# Substitutions in an antibody Fv against a MerR family regulator

The target is a MerR family transcriptional regulator from an Actinomycetes bacterium.

Target sequence: MIENHIRTLLDAPEAGEGAPTLAHIEEMLTAGYARAMAIEGEQWRLQRRIVDIALRLADEYNELQARELRKLARELRAVEEDLVGIRALIRSLRARANEARAA

Starting Fv, numbered sequentially along each chain: VH: QVQLVQSGGEVKKPGASVKVSCKASGYNITIYFTSWVRQAPGQGLEWMGWIFKGFNRTKYAQKVQGRVSMTIDTHTSTANMELRSLRSDDTAVYYCAKDDDYDGSPNPPGGIDVWGQGTTVTVSS VL: DVVMTQSPLSLPVTLGQPASISCRSSQSLLDSNGDNNLSWFQQRPGQSPRRLIYKVSNRASGVPDRFSGSGSGTDFTLKISRVEAEDVGVYYCMQGTHEPFTFGGGTKVEIK

Backbone model:
């Protein structure tokens, strides 16, 4: 959701009528940072759970836990892709803010 | 446009504390990292730490850990650095600086951009 | 800590001639984004530092095109194609990949 709002802002003209204000760009930066932090929290939760299940499997094999580990690994990969995506958008917003300050 | 204006120089005795202020204009200080760097007379530059108000995060260099506090006053757009238990080897020019390269990662990539004019702190007995 | 080693420590130059400053890091400066976080700063006598180059080769706004940066991994170079009188000062490299962020020892550029 917030990623699409950022993309819409970045598609707007760099200058002149229709260009986003510096205040608006900085509001989107605040939202982008909050989104990145939320995704990082999910990543950390998944990593901890993966480690926990892996340690239990090292003590005693369990087919249900092995399947859960595979599912969590897929979820972690998806979260890592989202994190790369939001960070790229944040970099673009920062560049846009710098351009707005220079204008 | 982007500007960092620091407080005036100070002379202190060993064991005292100093507070250096850094007023930011032309950008929102709460969503950029502010770094502190010092330079002893005739020496190179030494990074002291950074503060990011948006997530209430700070990081201090090990050499000053336990003696330094960094804060941001959002009402006045001012970064503050306090260094306690001063020693003669804390004599330096202290700089604040704005980060330019933060992308939402847990640590900034070290993109120091705009520097303040510096504040001379002299510690002498 | 990542050690940043600059050479030479002192660089006397003739006006209009090229100058080259080397910076070596004790570890690779390549980050997870594929960028080498290496910056160059100029400190003129009595002034605060000024950013010249970021991420190895990008000139900061307002920096003349006679300044250029190159390198990768652990070896980096700042070049001044034709030294002018205003280029006198101390030049520092800085790595921003590994905390604590560290600076080179500086290279003093002066006119012969």
């Amino acid at each position: 959701m917030i990623e699409n709002h950022i993309r819409t802002l970045l598609d707007a003209p760099e200058a002149g009528e229709g260009a986003p204000t510096l205040a608006h760009i900085e509001e989107m930066l605040t939202a982008g940072y909050a989104r990145a932090m939320a995704i990082e929290g999910e990543q950390w939760r998944l990593q901890r759970r993966i480690v926990d299940i892996a340690l239990r499997l090292a003590d005693e094999y369990n087919e249900l836990q092995a399947r859960e580990l595979r599912k969590l690994a897929r979820e972690l990969r998806a979260v890592e892709e989202d994190l790369v995506g939001i960070r790229a958008l944040i970099r673009s917003l920062r560049a846009r803010a710098n351009e707005a300050r220079a204008a | 446009q982007v500007q960092l204006v620091q407080s005036g120089g100070e002379v202190k005795k060993p064991g005292a504390s100093v507070k250096v202020s850094c007023k930011a204009s032309g950008y929102n200080i709460t969503i950029y990292f502010t770094s502190w760097v010092r330079q002893a007379p005739g020496q190179g530059l030494e990074w002291m730490g950074w503060i990011f108000k948006g997530f209430n995060r700070t990081k201090y260099a090990q050499k000053v850990q336990g003696r330094v506090s960094m804060t941001i006053d959002t009402h006045t757009s001012t970064a503050n650095m306090e260094l306690r238990s001063l020693r003669s080897d804390d004599t330096a020019v202290y700089y604040c600086a704005k980060d330019d390269d933060y992308d939402g990662s847990p640590n900034p990539p070290g993109g120091i951009d705009v520097w303040g004019q510096g504040t001379t702190v002299t510690v002498s007995s | 800590d990542v050690v940043m080693t600059q050479s030479p420590l002192s660089l006397p130059v003739t006006l209009g001639q090229p100058a080259s400053i080397s910076c070596r890091s004790s570890q690779s400066l390549l980050d997870s984004n594929g960028d080498n976080n290496l910056s160059w700063f100029q400190q003129r006598p009595g002034q605060s530092p000024r950013r010249l180059i970021y991420k190895v080769s990008n000139r900061a706004s307002g920096v003349p095109d006679r300044f250029s940066g190159s390198g990768s991994g652990t070896d980096f170079t700042l070049k001044i194609s034709r030294v002018e009188a205003e280029d006198v000062g101390v030049y520092y490299c800085m790595q921003g990949t590994h905390e604590p962020f560290t600076f080179g020892g500086g290279t003093k550029v002066e006119i012969k």

All structures and effects on binding here are computed rather than measured, reflecting how a structure prediction model judges the interface.

## Heavy D100T + D101N

Heavy D100T + D101N is computed to be unfavorable against the starting design. It removes two negative charges from CDR-H3, but neither design is placed reliably on the target, so contacts cannot explain the result.

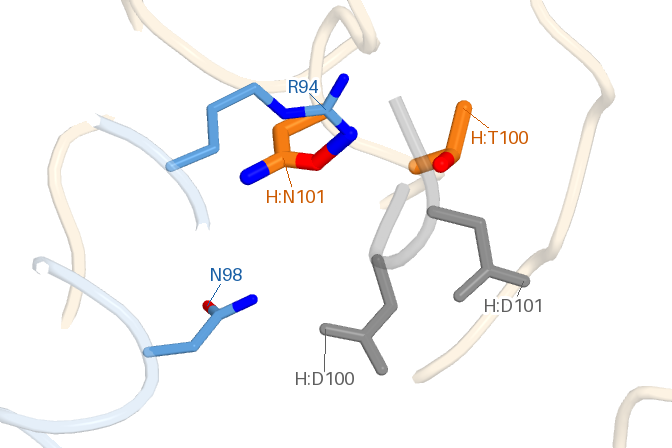
Heavy D100T + D101N near target R94 and N98, with the old binder overlaid on the new pose: old side chains gray, new ones orange, target residues blue. Each close-up shows one of several predicted models, with close polar atoms joined by dashes; only those that persist from model to model count as bonds in the text.

## Heavy Y32D + S105K

Heavy Y32D + S105K also ranks lower than the start. CDR-H1 trades a ring for an acid and CDR-H3 gains a positive charge, with still no dependable interface to interpret.

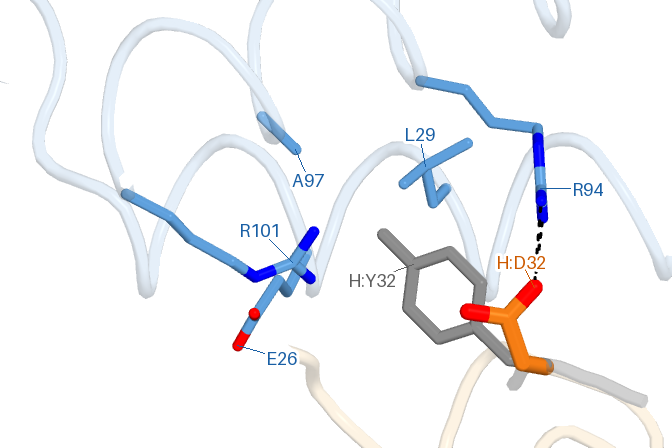
Heavy Y32D with target E26, L29, R94 and R101.

## Heavy I31V + D101G + S105G

Heavy I31V + D101G + S105G is expected to help greatly and becomes the best design so far. A defined pose emerges: heavy V31 in CDR-H1 nestles against target E26, L29, T30 and Y33, while its backbone hydrogen-bonds to target Y33 and R94.

Heavy G101 makes no consistent contact, and heavy G105 only grazes target R91. The glycines may let CDR-H3 adopt a better shape, though no substitution can be credited alone.

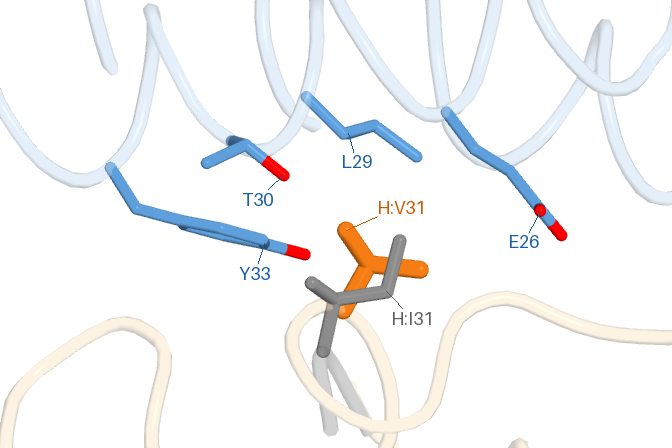
Heavy I31V with target E26, L29, T30 and Y33.

## Heavy V31L + F55M

Adding heavy V31L + F55M is computed to be favorable, and both carry forward. Leucine keeps valine's contacts, and methionine in CDR-H2 lies against target Y33, A36 and M37, as phenylalanine did. Elsewhere, heavy Y27 now meets target R101, and heavy D103 gains a backbone hydrogen bond to target R91. The longer leucine or the flexible methionine may fit this largely nonpolar surface better.

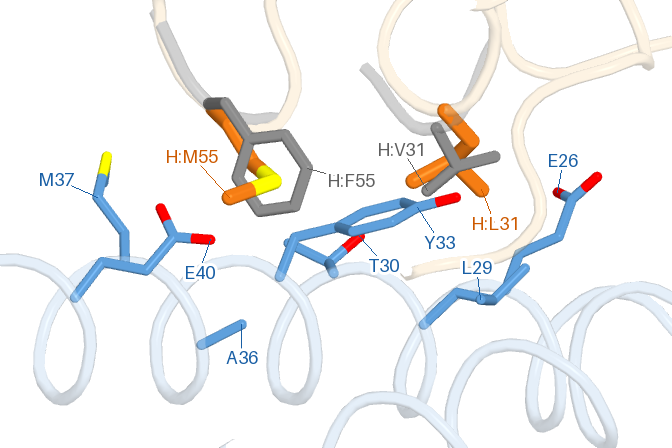
Heavy V31L + F55M with target E26, L29, Y33, A36 and M37.

## Heavy G26F + Y102K + D103R

Heavy G26F + Y102K + D103R ranks far lower than the best design so far, and the pose becomes uncertain. Previously, heavy G26 skimmed target R101, heavy Y102 rested on target Y33, and heavy Y102 and D103 made backbone hydrogen bonds to target R94 and R91, respectively. These arginines plausibly repel the new positive charges, although losing the tyrosine could also matter.

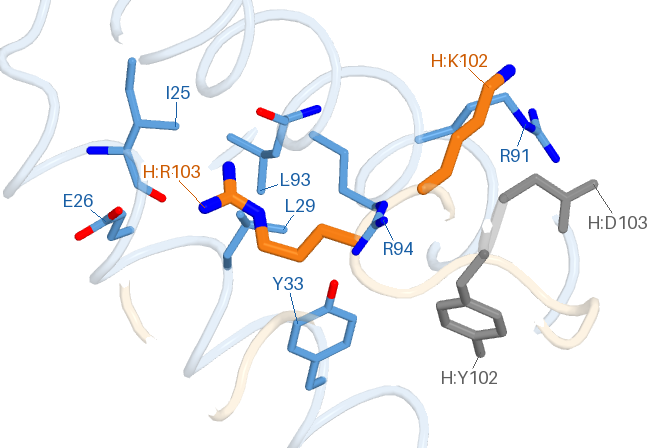
Heavy Y102K + D103R, overlaid on the earlier pose, with target Y33, R91 and R94.

## Heavy G26E + L31W

Heavy G26E + L31W is expected to hurt badly. No reliable pose remains. Heavy G26 had little contact to lose, but heavy L31 sat closely against the target helix spanning E26 to Y33, where tryptophan may be too bulky.

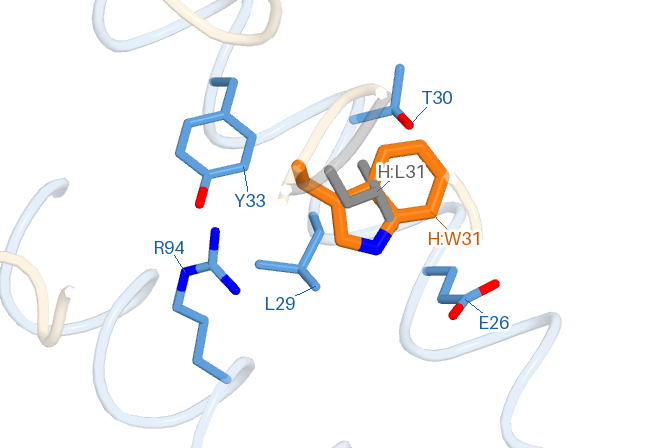
Heavy L31W with target E26, L29, T30, Y33 and R94.

## Heavy R57K

Heavy R57K is computed to be roughly neutral, so arginine stays. Either side chain forms a salt bridge from CDR-H2 to target E40, suggesting that charge matters more than shape here. Heavy Y27 loses its contact with target R101 at no evident cost.

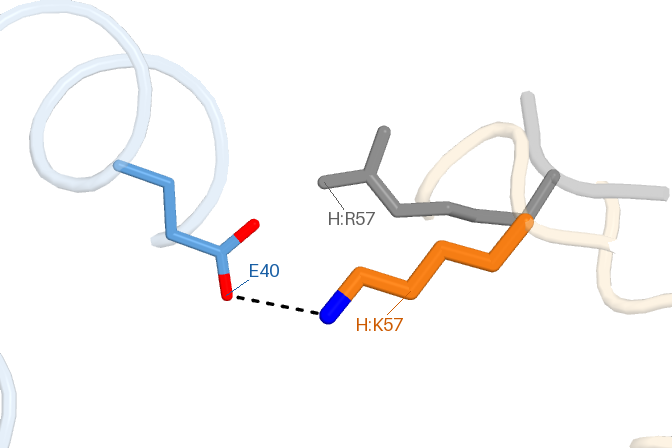
Heavy R57K with target E40.

## Heavy L31I + D103S

The variant heavy L31I + D103S ranks far lower. The pose that held heavy L31 against the helix and the heavy D103 backbone against target R91 is no longer predicted with confidence. Isoleucine branches closer to the backbone than leucine, but so does the tolerated valine. Branching combined with extra bulk may be responsible, or the lost negative charge may be.

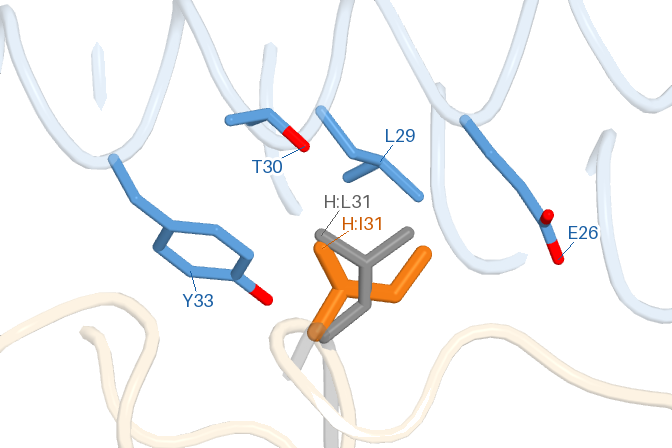
Heavy L31I with target E26, L29, T30 and Y33.

## Heavy Y102Q

On its own, heavy Y102Q is computed to be strongly unfavorable. Tyrosine lay against target Y33 and made a backbone hydrogen bond to target R94, whereas glutamine only brushes target R91 and R94.

Heavy L31 and Y32 also lose contacts with target R94, and the heavy D103 backbone bond shifts from target R91 to R94. A new hydrogen bond from light N33 to target R91 does not make up the difference. The ring appears to help position its neighbors.

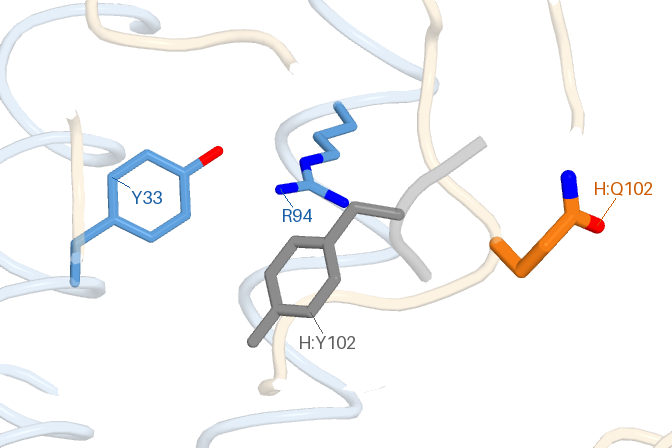
Heavy Y102Q with target Y33 and R94.

## Heavy G26A + G104F

Heavy G26A + G104F is expected to hurt considerably. Alanine, like glycine, hardly reaches target R101. Heavy F104 trades glycine's backbone hydrogen bond to target R87 for packing against target Y33, R87 and I90. Meanwhile, heavy Y102 loses its packing with target Y33, and heavy D103 its backbone bond to target R91. The new ring may displace more useful interactions.

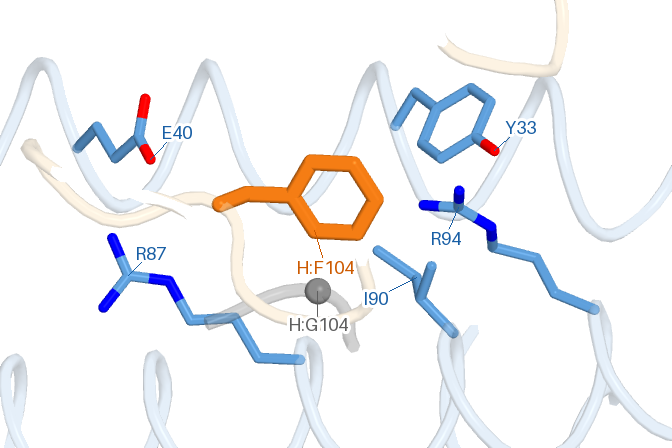
Heavy G104F with target Y33, R87 and I90, the old binder overlaid on the new pose.

## Heavy F33L + G101D

Heavy F33L + G101D ranks higher and becomes the best design so far. Heavy position 33 has no persistent target contact before or after, and the restored heavy D101, like glycine, only grazes target R94.

The benefit may therefore be indirect. Heavy D103 now leans on target R87 and R91, and heavy Y102 exchanges packing with target Y33 for a backbone hydrogen bond to it. Heavy L31 gives up its own bond to that tyrosine, and heavy Y27 leaves target R101.

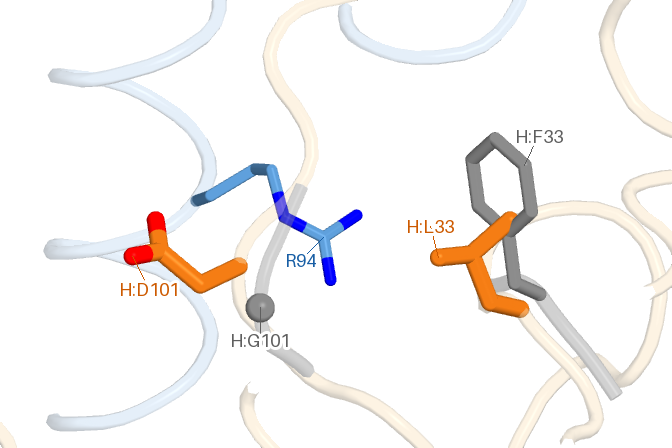
Heavy F33L + G101D with target R94.

## Heavy Y32M + Y102D + G104E

Heavy Y32M + Y102D + G104E is computed to be highly unfavorable. Heavy E104 forms salt bridges to target R87 and R91, where glycine made only glancing contacts, and heavy D101 gains a backbone bond to target R94. However, heavy D103 loses its packing and salt bridge with target R91, and heavy D102 lacks the bond to target Y33. Heavy M32 keeps neither tyrosine's packing with target R94 nor its hydrogen bond to target R101. Complementary charge apparently cannot offset these losses.

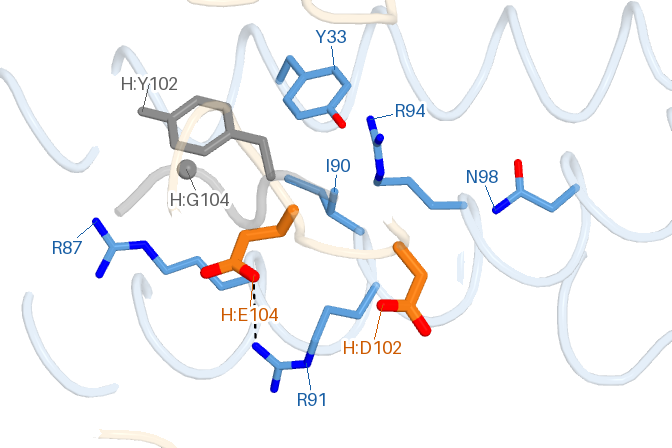
Heavy Y102D + G104E with target Y33, R87, R91 and R94, the old binder overlaid on the new pose.

## Heavy G26R + F52D

With heavy G26R + F52D, the design ranks far lower and has no trustworthy pose. Heavy F52 in CDR-H2 sat against target Y33, an aromatic contact that aspartate is unlikely to replace. Heavy R26 may also be repelled by nearby target R101.

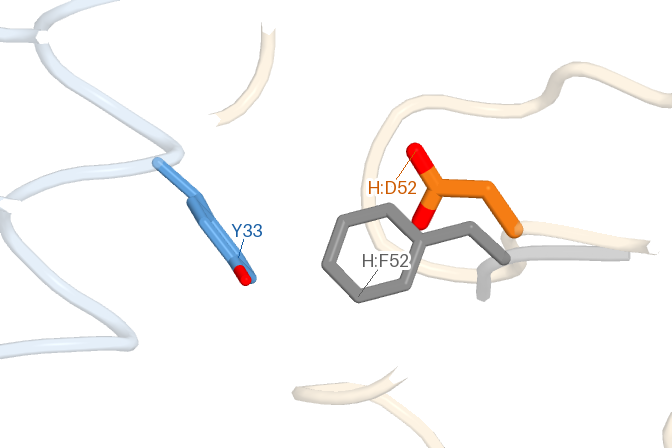
Heavy F52D with target Y33.

## Heavy Y102Q with heavy L33 and D101 in place

In this newer background, heavy Y102Q is again expected to hurt severely. Glutamine holds no stable contact, the backbone bond to target Y33 disappears, and heavy D103 comes away from target R87. Even a backbone contact can depend on the side chain, presumably through loop shape.

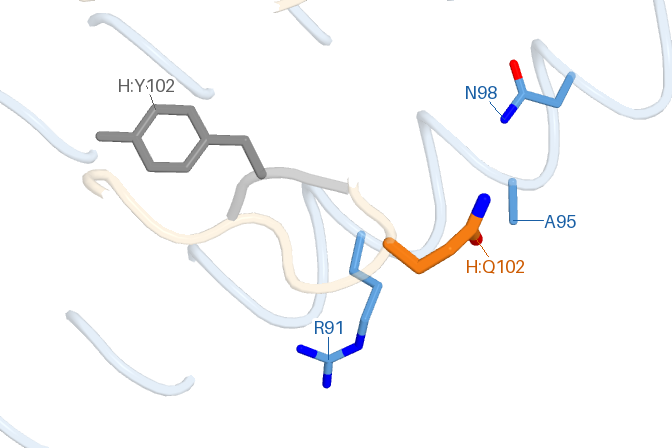
Heavy Y102Q with target R91, A95 and N98, the old binder overlaid on the new pose.

## Heavy Y32Q

Heavy Y32Q is computed to be favorable and is kept. Glutamine only skims target R94, giving up tyrosine's packing there and its hydrogen bond to target R101. Heavy D100 also loses a backbone bond to target R94. In exchange, heavy D101 settles against that arginine in a salt bridge, and heavy N28 hydrogen-bonds to target E26. Removing the ring may make room for the charge pair.

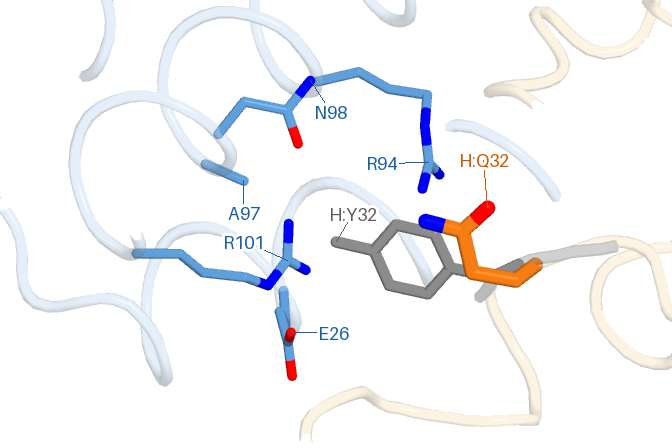
Heavy Y32Q with target E26, R94, N98 and R101.

## The resulting design

The best design overall carries heavy I31L + Y32Q + F33L + F55M + S105G. It ranks far higher than the start and has a confidently predicted interface.

Final sequences: VH: QVQLVQSGGEVKKPGASVKVSCKASGYNITLQLTSWVRQAPGQGLEWMGWIFKGMNRTKYAQKVQGRVSMTIDTHTSTANMELRSLRSDDTAVYYCAKDDDYDGGPNPPGGIDVWGQGTTVTVSS VL: DVVMTQSPLSLPVTLGQPASISCRSSQSLLDSNGDNNLSWFQQRPGQSPRRLIYKVSNRASGVPDRFSGSGSGTDFTLKISRVEAEDVGVYYCMQGTHEPFTFGGGTKVEIK

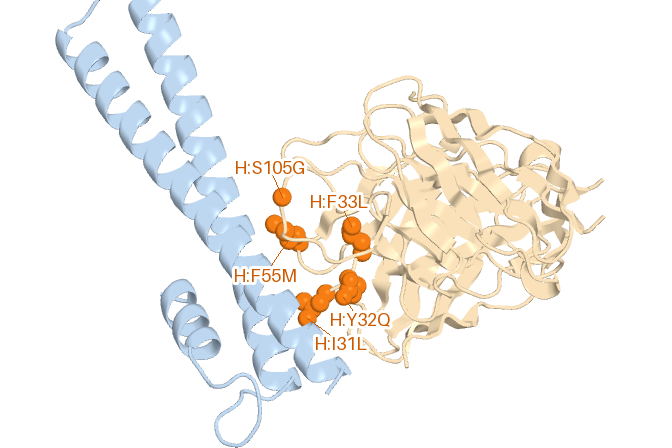
The whole complex, with the target pale blue, the binder pale orange and side chains that differ from the start as orange spheres.

## What this target wants from a binder

The predictions favor a nonpolar cluster around target Y33: a medium aliphatic side chain at heavy 31, an aromatic ring at heavy 52, and methionine at heavy 55 reaching target A36 and M37. Tyrosine at heavy 102 has the clearest support, since glutamine there ranks far lower in both backgrounds.

Around this cluster, they favor matched polar partners: arginine or lysine at heavy 57 for target E40, aspartates at heavy 101 and 103 for target R94 and R91, and heavy N28 for target E26. Glutamine is preferred to tyrosine at heavy 32, despite making less direct contact.

The predictions discourage positive charge at heavy 102 and 103, tryptophan or isoleucine at heavy 31, aspartate at heavy 52, and replacing heavy G26 or G104. These cautions come from combined substitutions, so each is less certain than the case for keeping heavy Y102.